The target was a KTSC domain-containing protein from Agrobacterium.

Target sequence: MIIKETDRFLKTEEEHEVYVIYWVDGVRHYYIIPKGFDGFSARRDRDNISVVDNRISKGFRLIRSSSGNDMLLHEALLEGDLLDRLLEPQDPEAVQEFKKKLELNDEKPALF

Starting nanobody, numbered sequentially: EVQLVESGGGLVQAGGSLRLSCVASGIASLRFYTAWYRQPPGNERDWVATIIGGEISYADSVKGRFTVSRDNAKNTLYLQMNSLEPEDTATYYCWDGLRRIWGQGTLVTVSS

Modelled complex:
């Protein structure tokens, strides 16, 4: 999935690949990695955000709960402590490790 | 095996307050996708509250009376329960949503 974020003051547009999607009280949230960031940054659905590619790549897993507060994330984030390191971005190598895992996953056959 | 351990349950009179704690160890994490559930005697497990990232959602039956908080450094989730009612009597469980791990529960009994 790719979202577009607009900045009306700078008159710029930036596209972000989405690595986590989660819903809280029906409100959709995204985790992205902005340029120069060492980890995840949150974006909430709002008028300066638009979905420009709604396709979900292979390797994403849906985690459902009875609350309806669900999450969709890439399975590479479930390995070791990688998600925790990306959520608290104090480890610049975490982004490179994650992107490397994404590249290897894109080369895998489709999962059943 | 990793586990979640709830504590702070007990007997309290209606209108009273309790604070529950849940401590994670091993691979369990309360830092991103975690929840409180409760199971009233003879009933199914009901959702109480969820934290995903920095967002919190409550069941309608507990809004304004219950507050969830988290201490990431201690890997601990809290549930502050105020204005307790007899209908709040249940075994309370914490949940790691990413790893789908349940705690063993702590019993709360609210007497009239």
């Amino acid at each position: 999935m790719i979202i577009k974020e607009t900045d009306r003051f700078l008159k710029t547009e930036e596209e972000h690949e989405v690595y986590v999607i989660y819903w809280v009280d029906g409100v959709r949230h995204y985790y992205i990695i902005p340029k120069g960031f060492d980890g995840f940054s949150a974006r909430r659905d709002r008028d300066n955000i638009s979905v420009v590619d709604n396709r979900i790549s292979k390797g994403f897993r849906l985690i459902r709960s009875s609350s309806g507060n669900d999450m969709l994330l890439h399975e590479a984030l479930l390995e070791g402590d990688l998600l925790d390191r990306l959520l608290e971005p104090q480890d610049p190598e975490a982004v490179q490790e994650f992107k490397k895992k994404l590249e290897l996953n894109d080369e895998k056959p489709a999962l059943f | 095996e990793v586990q979640l351990v709830e504590s702070g349950g007990g007997l309290v009179q209606a209108g009273g307050s309790l604070r529950l704690s849940c401590v994670a160890s091993g691979i369990a994490s309360l830092r991103f996708y975690t929840a409180w559930y409760r199971q009233p005697p003879g009933n199914e497990r009901d959702w109480v509250a969820t934290i995903i990232g920095g967002e919190i959602s409550y069941a309608d039956s507990v809004k304004g009376r219950f507050t969830v908080s988290r201490d990431n450094a201690k890997n601990t989730l809290y549930l502050q329960m105020n204005s307790l009612e007899p209908e709040d009597t249940a075994t309370y469980y914490c949940w790691d949503g990413l790893r789908r791990i349940w705690g063993q529960g702590t019993l709360v009994t609210v007497s009239s």

All structures and binding effects described here were computed rather than measured, and may be mistaken.

## Variant 1

For Y33W and I52F, the prediction was that binding deteriorated sharply. In the starting design, the first baseline, Y33 in CDR1 lay against target I63 and M71 and hydrogen-bonded to the N69 backbone, while I52 in CDR2 met target Y22, V24 and N69. The variant could not be placed reliably on the target, perhaps because one or both larger rings did not fit.

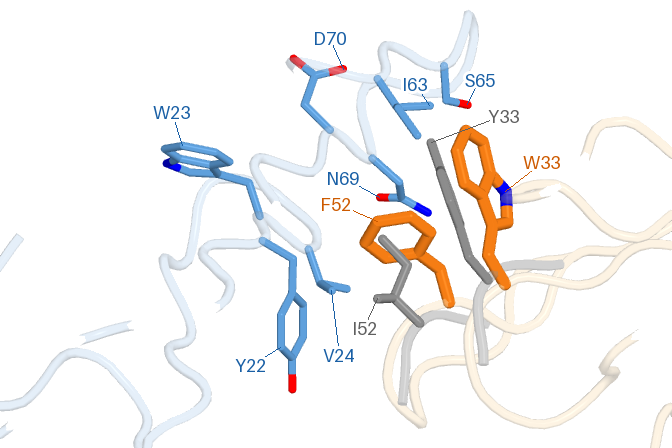
Y33W and I52F near target Y22, V24, I63 and N69, with old side chains gray, new ones orange and target residues blue. In every panel, a dashed line is a polar contact in that particular model; the discussion ignores those that don't recur across predictions.

## Variant 2

With I56T and R100Q introduced, predicted affinity rose, and this variant became the baseline. Binder position 56 only grazed target V24 and D25 before and after, while Q100 stayed marginally near target I63 but left R64. Elsewhere, binder Y33 gained a hydrogen bond to target S65, and T50 loosened from target N69. Removing a positive charge near R64, or a poorly buried hydrophobic group, may have helped.

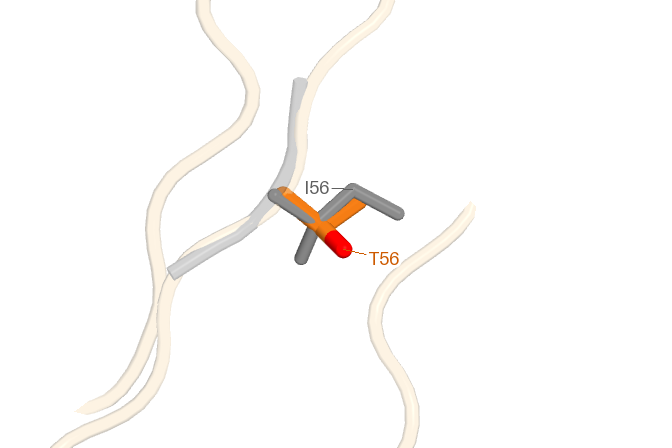
I56T, with no target residue close enough to be drawn.

## Variant 3

Modelled binding after A28T, E55G and R99K was stronger, and all three were carried forward. Unlike alanine, T28 rested against target D81 and D84 and hydrogen-bonded to the G80 backbone, a partner that binder position 99 gave up. G55 shed the glutamate's packing against target V24 and H29, and binder I52 and L98 withdrew from target V24 and L83, respectively. The threonine's new contacts plausibly outweighed these losses, although no edit was tested alone.

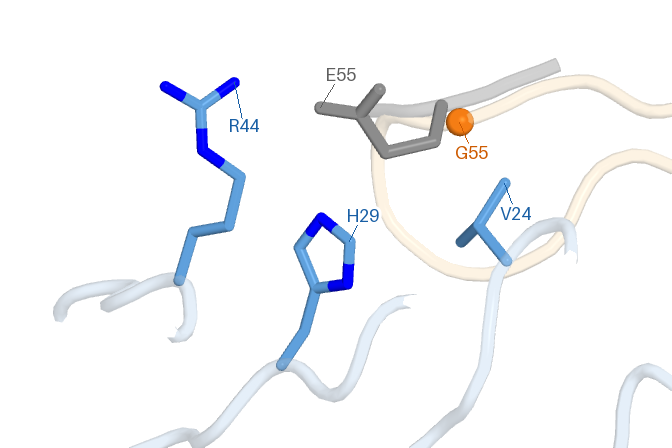
E55G beside target V24, H29 and R44.

## Variant 4

The binder was modified through I27L, R31Y and G55Y, and its computed affinity fell steeply. Binder R31 had formed salt bridges with target D84 and E88, which neutral tyrosine cannot do. The nanobody adopted a different pose, with position 31 against target V24 and N69 and position 55 against target I63 and L78. Position 27 still had no stable partner. The salt bridges may therefore have helped orient the binder.

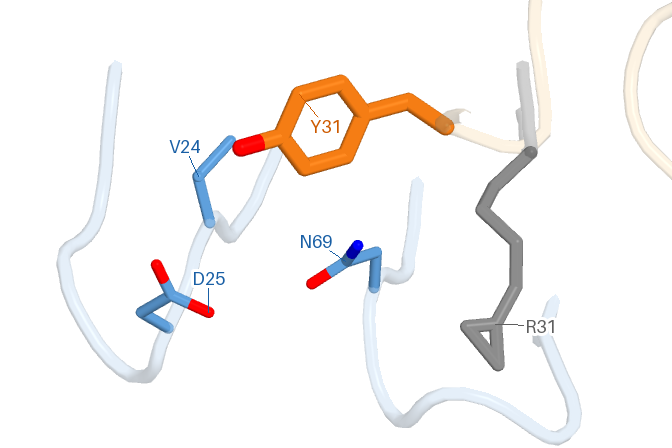
R31Y near target V24, D25 and N69, with the old binder laid onto the new pose.

## Variant 5

The predicted result of T50N, I52V and Q100Y was much poorer binding. Binder T50 and Q100 had been peripheral, whereas I52 had sat against target Y22, N69 and M71. Valine, one carbon shorter, may have underfilled that site, but no dependable complex emerged to show it.

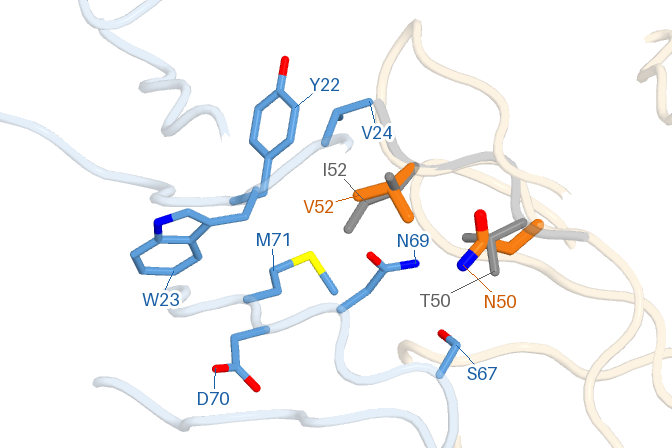
I52V and T50N near target Y22, S67, N69 and M71.

## Variant 6

With F32T, G53W and G55M in place, expected affinity dropped far below the baseline. Binder F32 had filled a hydrophobic patch of target V20, Y22, Y31, M71, L83 and L87, of which the small, polar threonine reached only L83. W53 gained target Y31 and L87, and M55 gained V24 and H29, while binder T28 and I52 lost packing. The added contacts apparently could not replace those given up.

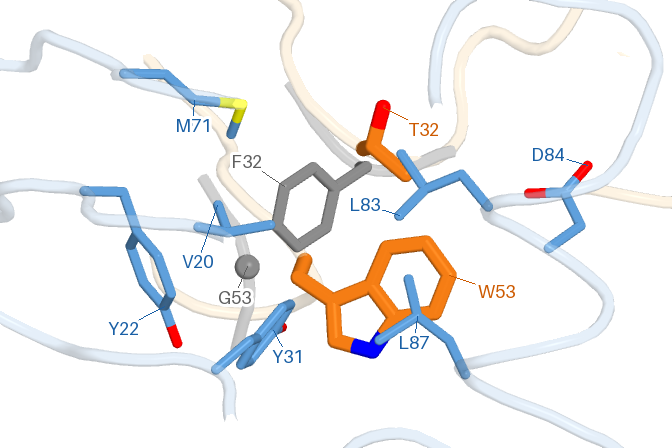
F32T and G53W among target Y22, Y31, M71, L83 and L87.

## Variant 7

Binding after F32L and L98Y was predicted to be weaker. L32 kept most of the hydrophobic patch but lost target V20 and Y22. Y98 extended beyond target L78 to L77 and L83, hydrogen-bonding to the L77 and L78 backbones. Binder S29 gained a hydrogen bond to target D84, but binder T28 and R31 no longer lay against that aspartate, so a disturbed CDR1 may have offset the gains.

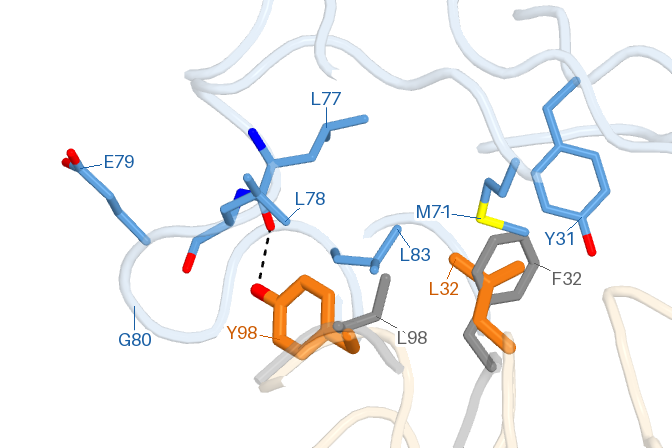
F32L and L98Y near target Y31, M71, L77, L78 and L83.

## Variant 8

The edits I27T, I52Y and G55N greatly lowered the binder's modelled affinity. Of the residues replaced, only I52 had been firmly engaged, with target Y22, N69 and M71. Tyrosine may have been too bulky there, although the variant's placement was too uncertain to tell.

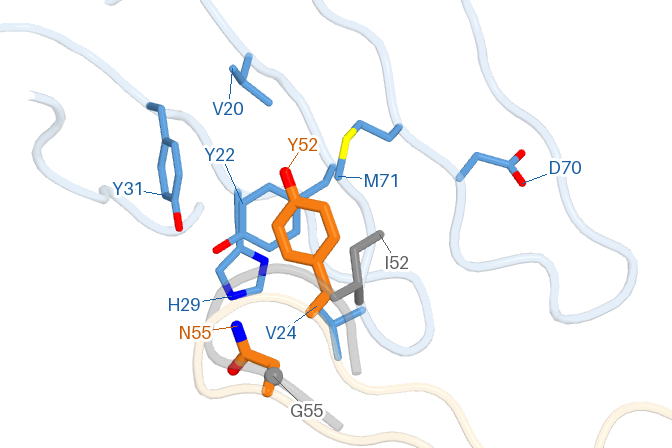
I52Y and G55N near target Y22, V24, H29 and M71, with the variant laid onto the baseline pose.

## Variant 9

For I27V, Y33T and I52D, computed binding deteriorated severely, and no reliable binding mode was found. Threonine was probably too short to reproduce the hydrogen bonds from binder Y33 to target S65 and N69. Aspartate would have brought a charge against target Y22 and M71, where shedding its water would be costly.

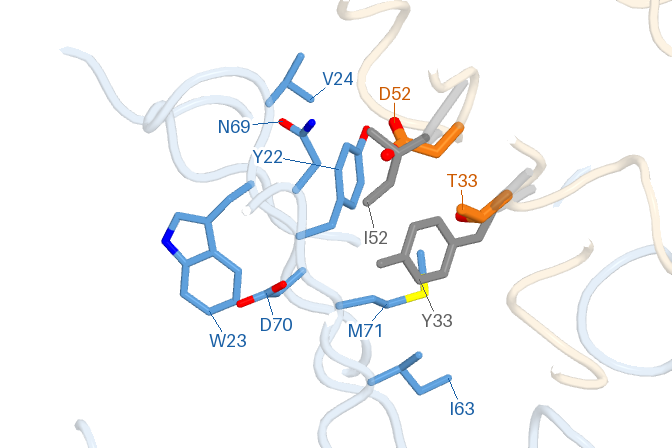
I52D and Y33T near target Y22, I63, N69 and M71, with the variant laid onto the baseline pose.

## Variant 10

Once I52L and G55D were introduced, predicted affinity fell sharply. L52 kept target Y22 but exchanged N69 and M71 for V24. D55 met target V24 and hydrogen-bonded to H29, while binder T28 lost its packing against target D84. Leucine matches isoleucine in size, so branching may have mattered at position 52, though losing the flexible glycine could also have been responsible.

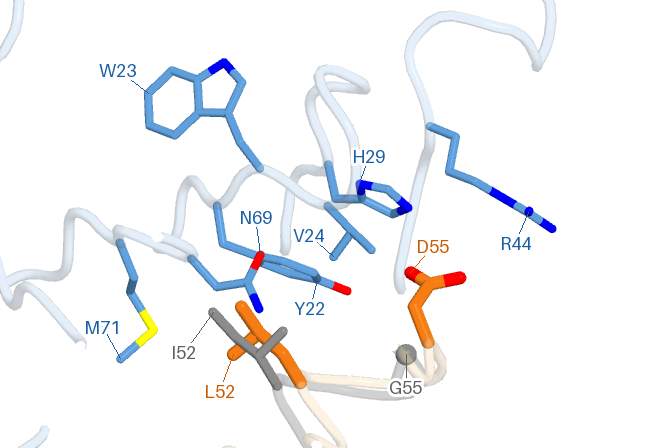
I52L and G55D near target Y22, V24, H29, N69 and M71.

## Variant 11

Computed binding after F32I and G54I was stronger, and both edits entered the baseline. I32 released target V20 and Y22 but retained Y31, M71, L83 and L87. Where glycine had made only glancing contact, I54 leaned on target A42 and hydrogen-bonded through its backbone to target Y22. In CDR1, I27 took over target D81 from T28, which gained packing against target L83 and a hydrogen bond from its own backbone to D84. Both loops thus seemed better seated, though the edits' contributions could not be separated.

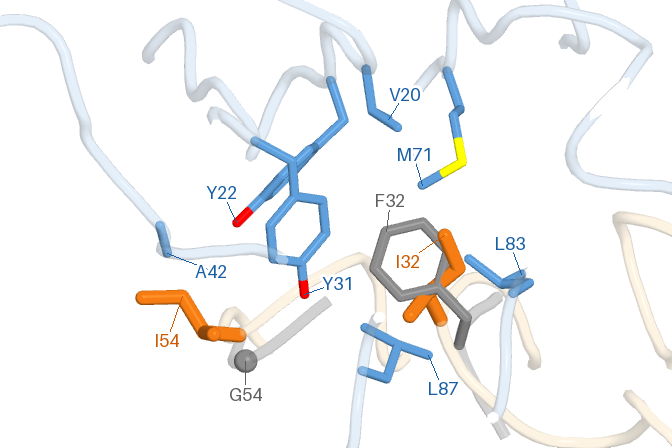
F32I and G54I among target Y22, Y31, A42, M71, L83 and L87.

## Variant 12

Modified through S57T and G97I, the binder had far lower predicted affinity. S57 had hydrogen-bonded to target D25 and N69, whereas T57 kept only N69. I97, like glycine, merely brushed target I63. Binder I54 and L98 gained some packing, but T28 lost its hold on target G80, L83 and D84, suggesting a cost that spread beyond the edited sites.

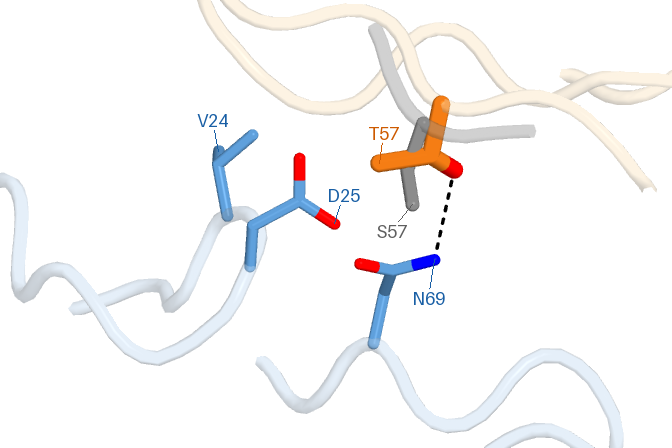
S57T beside target V24, D25 and N69.

## Variant 13

The modelled outcome of I54V and G97L was a large deterioration in binding. V54 preserved the contacts with target Y22 and A42, L97 settled against target I63, and binder R31 added packing against target E88. Yet binder T28 lost the same interactions as in variant 12. Both variants replaced G97, hinting that bulk at this CDR3 position unsettled CDR1.

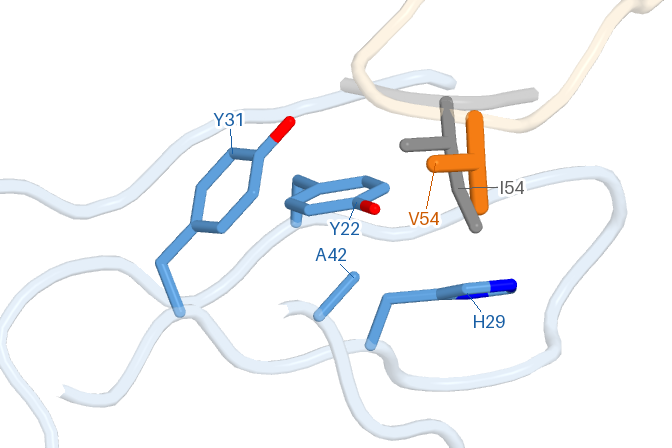
I54V near target Y22, H29, Y31 and A42.

## Variant 14

With R31I and I52Y introduced, expected affinity fell heavily, and the complex could not be modelled with confidence. Isoleucine could not maintain the arginine's salt bridges to target D84 and E88, and tyrosine may have crowded the site formed by target Y22, N69, D70 and M71.

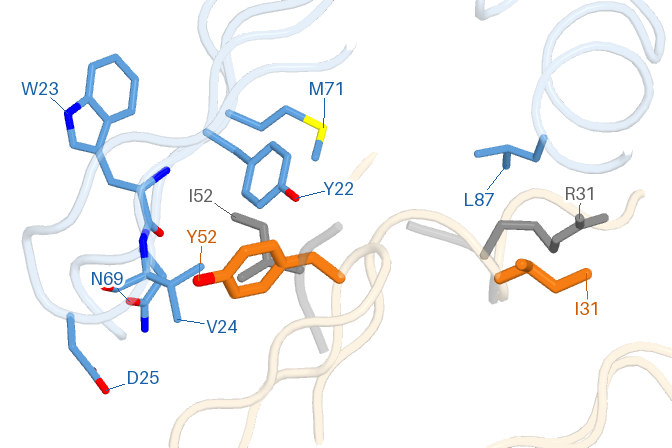
I52Y and R31I near target Y22, N69, M71 and L87, with the variant laid onto the baseline pose.

## Variant 15

Predicted binding after G55A and L98I was much weaker. A55 and binder I52 both came to rest on target V24, while I98 abandoned target L73 and L78 for L83. Binder I27 lost target D81, and T28 lost G80 and L83. The differently branched I98 may have displaced T28, although an effect of the alanine could not be excluded.

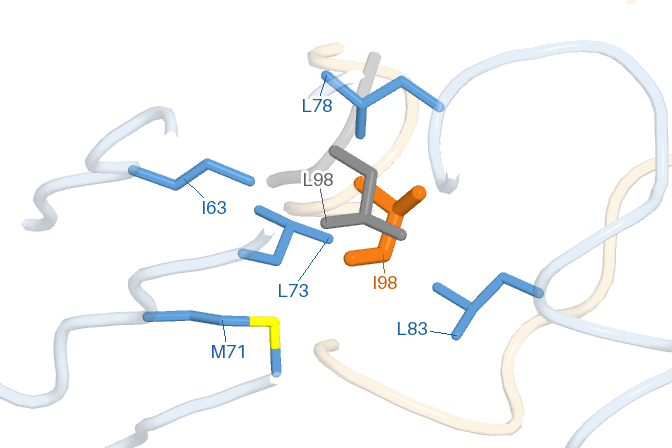
L98I among target I63, M71, L73, L78 and L83.

## Variant 16

The binder was altered through I32K, G55I and L98E, and its computed affinity dropped steeply. I32 had occupied the patch around target M71, L83 and L87, L98 had lain against target L73 and L78, and G55 had only skimmed V24. No credible placement remained, plausibly because charged groups now faced two hydrophobic surfaces.

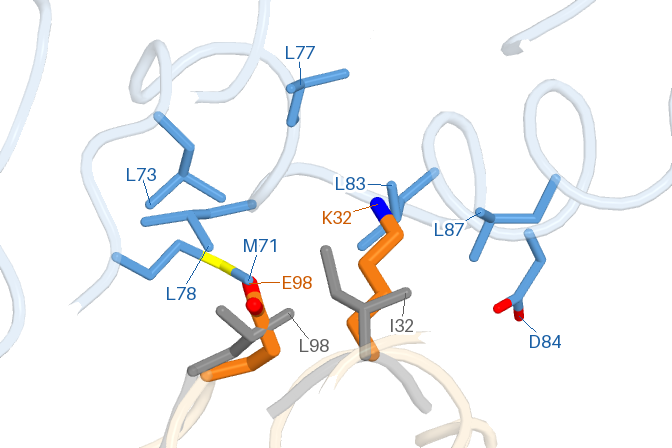
L98E and I32K near target M71, L73, L78, L83 and L87, with the variant laid onto the baseline pose.

## What the predictions favored

The best design was variant 11, which carried A28T, F32I, G54I, E55G, I56T, R99K and R100Q and was predicted to bind far better than the starting nanobody, with a confidently modelled interface.

Final sequence: EVQLVESGGGLVQAGGSLRLSCVASGITSLRIYTAWYRQPPGNERDWVATIIGIGTSYADSVKGRFTVSRDNAKNTLYLQMNSLEPEDTATYYCWDGLKQIWGQGTLVTVSS

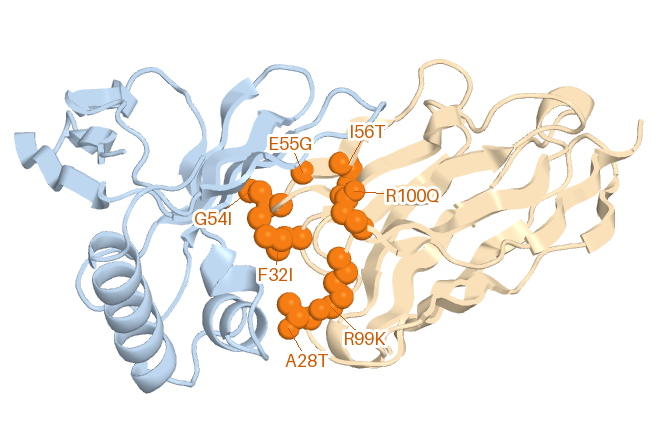
The final complex, with the target pale blue, the binder pale orange and side chains that differ from the start as orange spheres.

The predictions favored a closely fitted hydrophobic center: isoleucine at binder position 32 against target Y31, M71, L83 and L87, isoleucine at 52 against Y22 and M71, isoleucine at 54 against A42, and leucine at 98 against L73 and L78. Around it, they favored a positive R31 opposite target D84 and E88, and hydroxyl-bearing side chains for hydrogen bonds, with T28 facing target G80 and D84, Y33 facing S65 and N69, and S57 facing D25 and N69. Binder W47 and W95 covered target S67 and S65 but were never varied.

The predictions disfavored variants that replaced I52, R31 or Y33, put polar or charged residues at 32 or 98, or added side chains at G55 or G97. Because edits always came in groups, these preferences remained inferences. New contacts did not rescue predicted binding in variants where CDR1 loosened from the target's G80 to D84 stretch.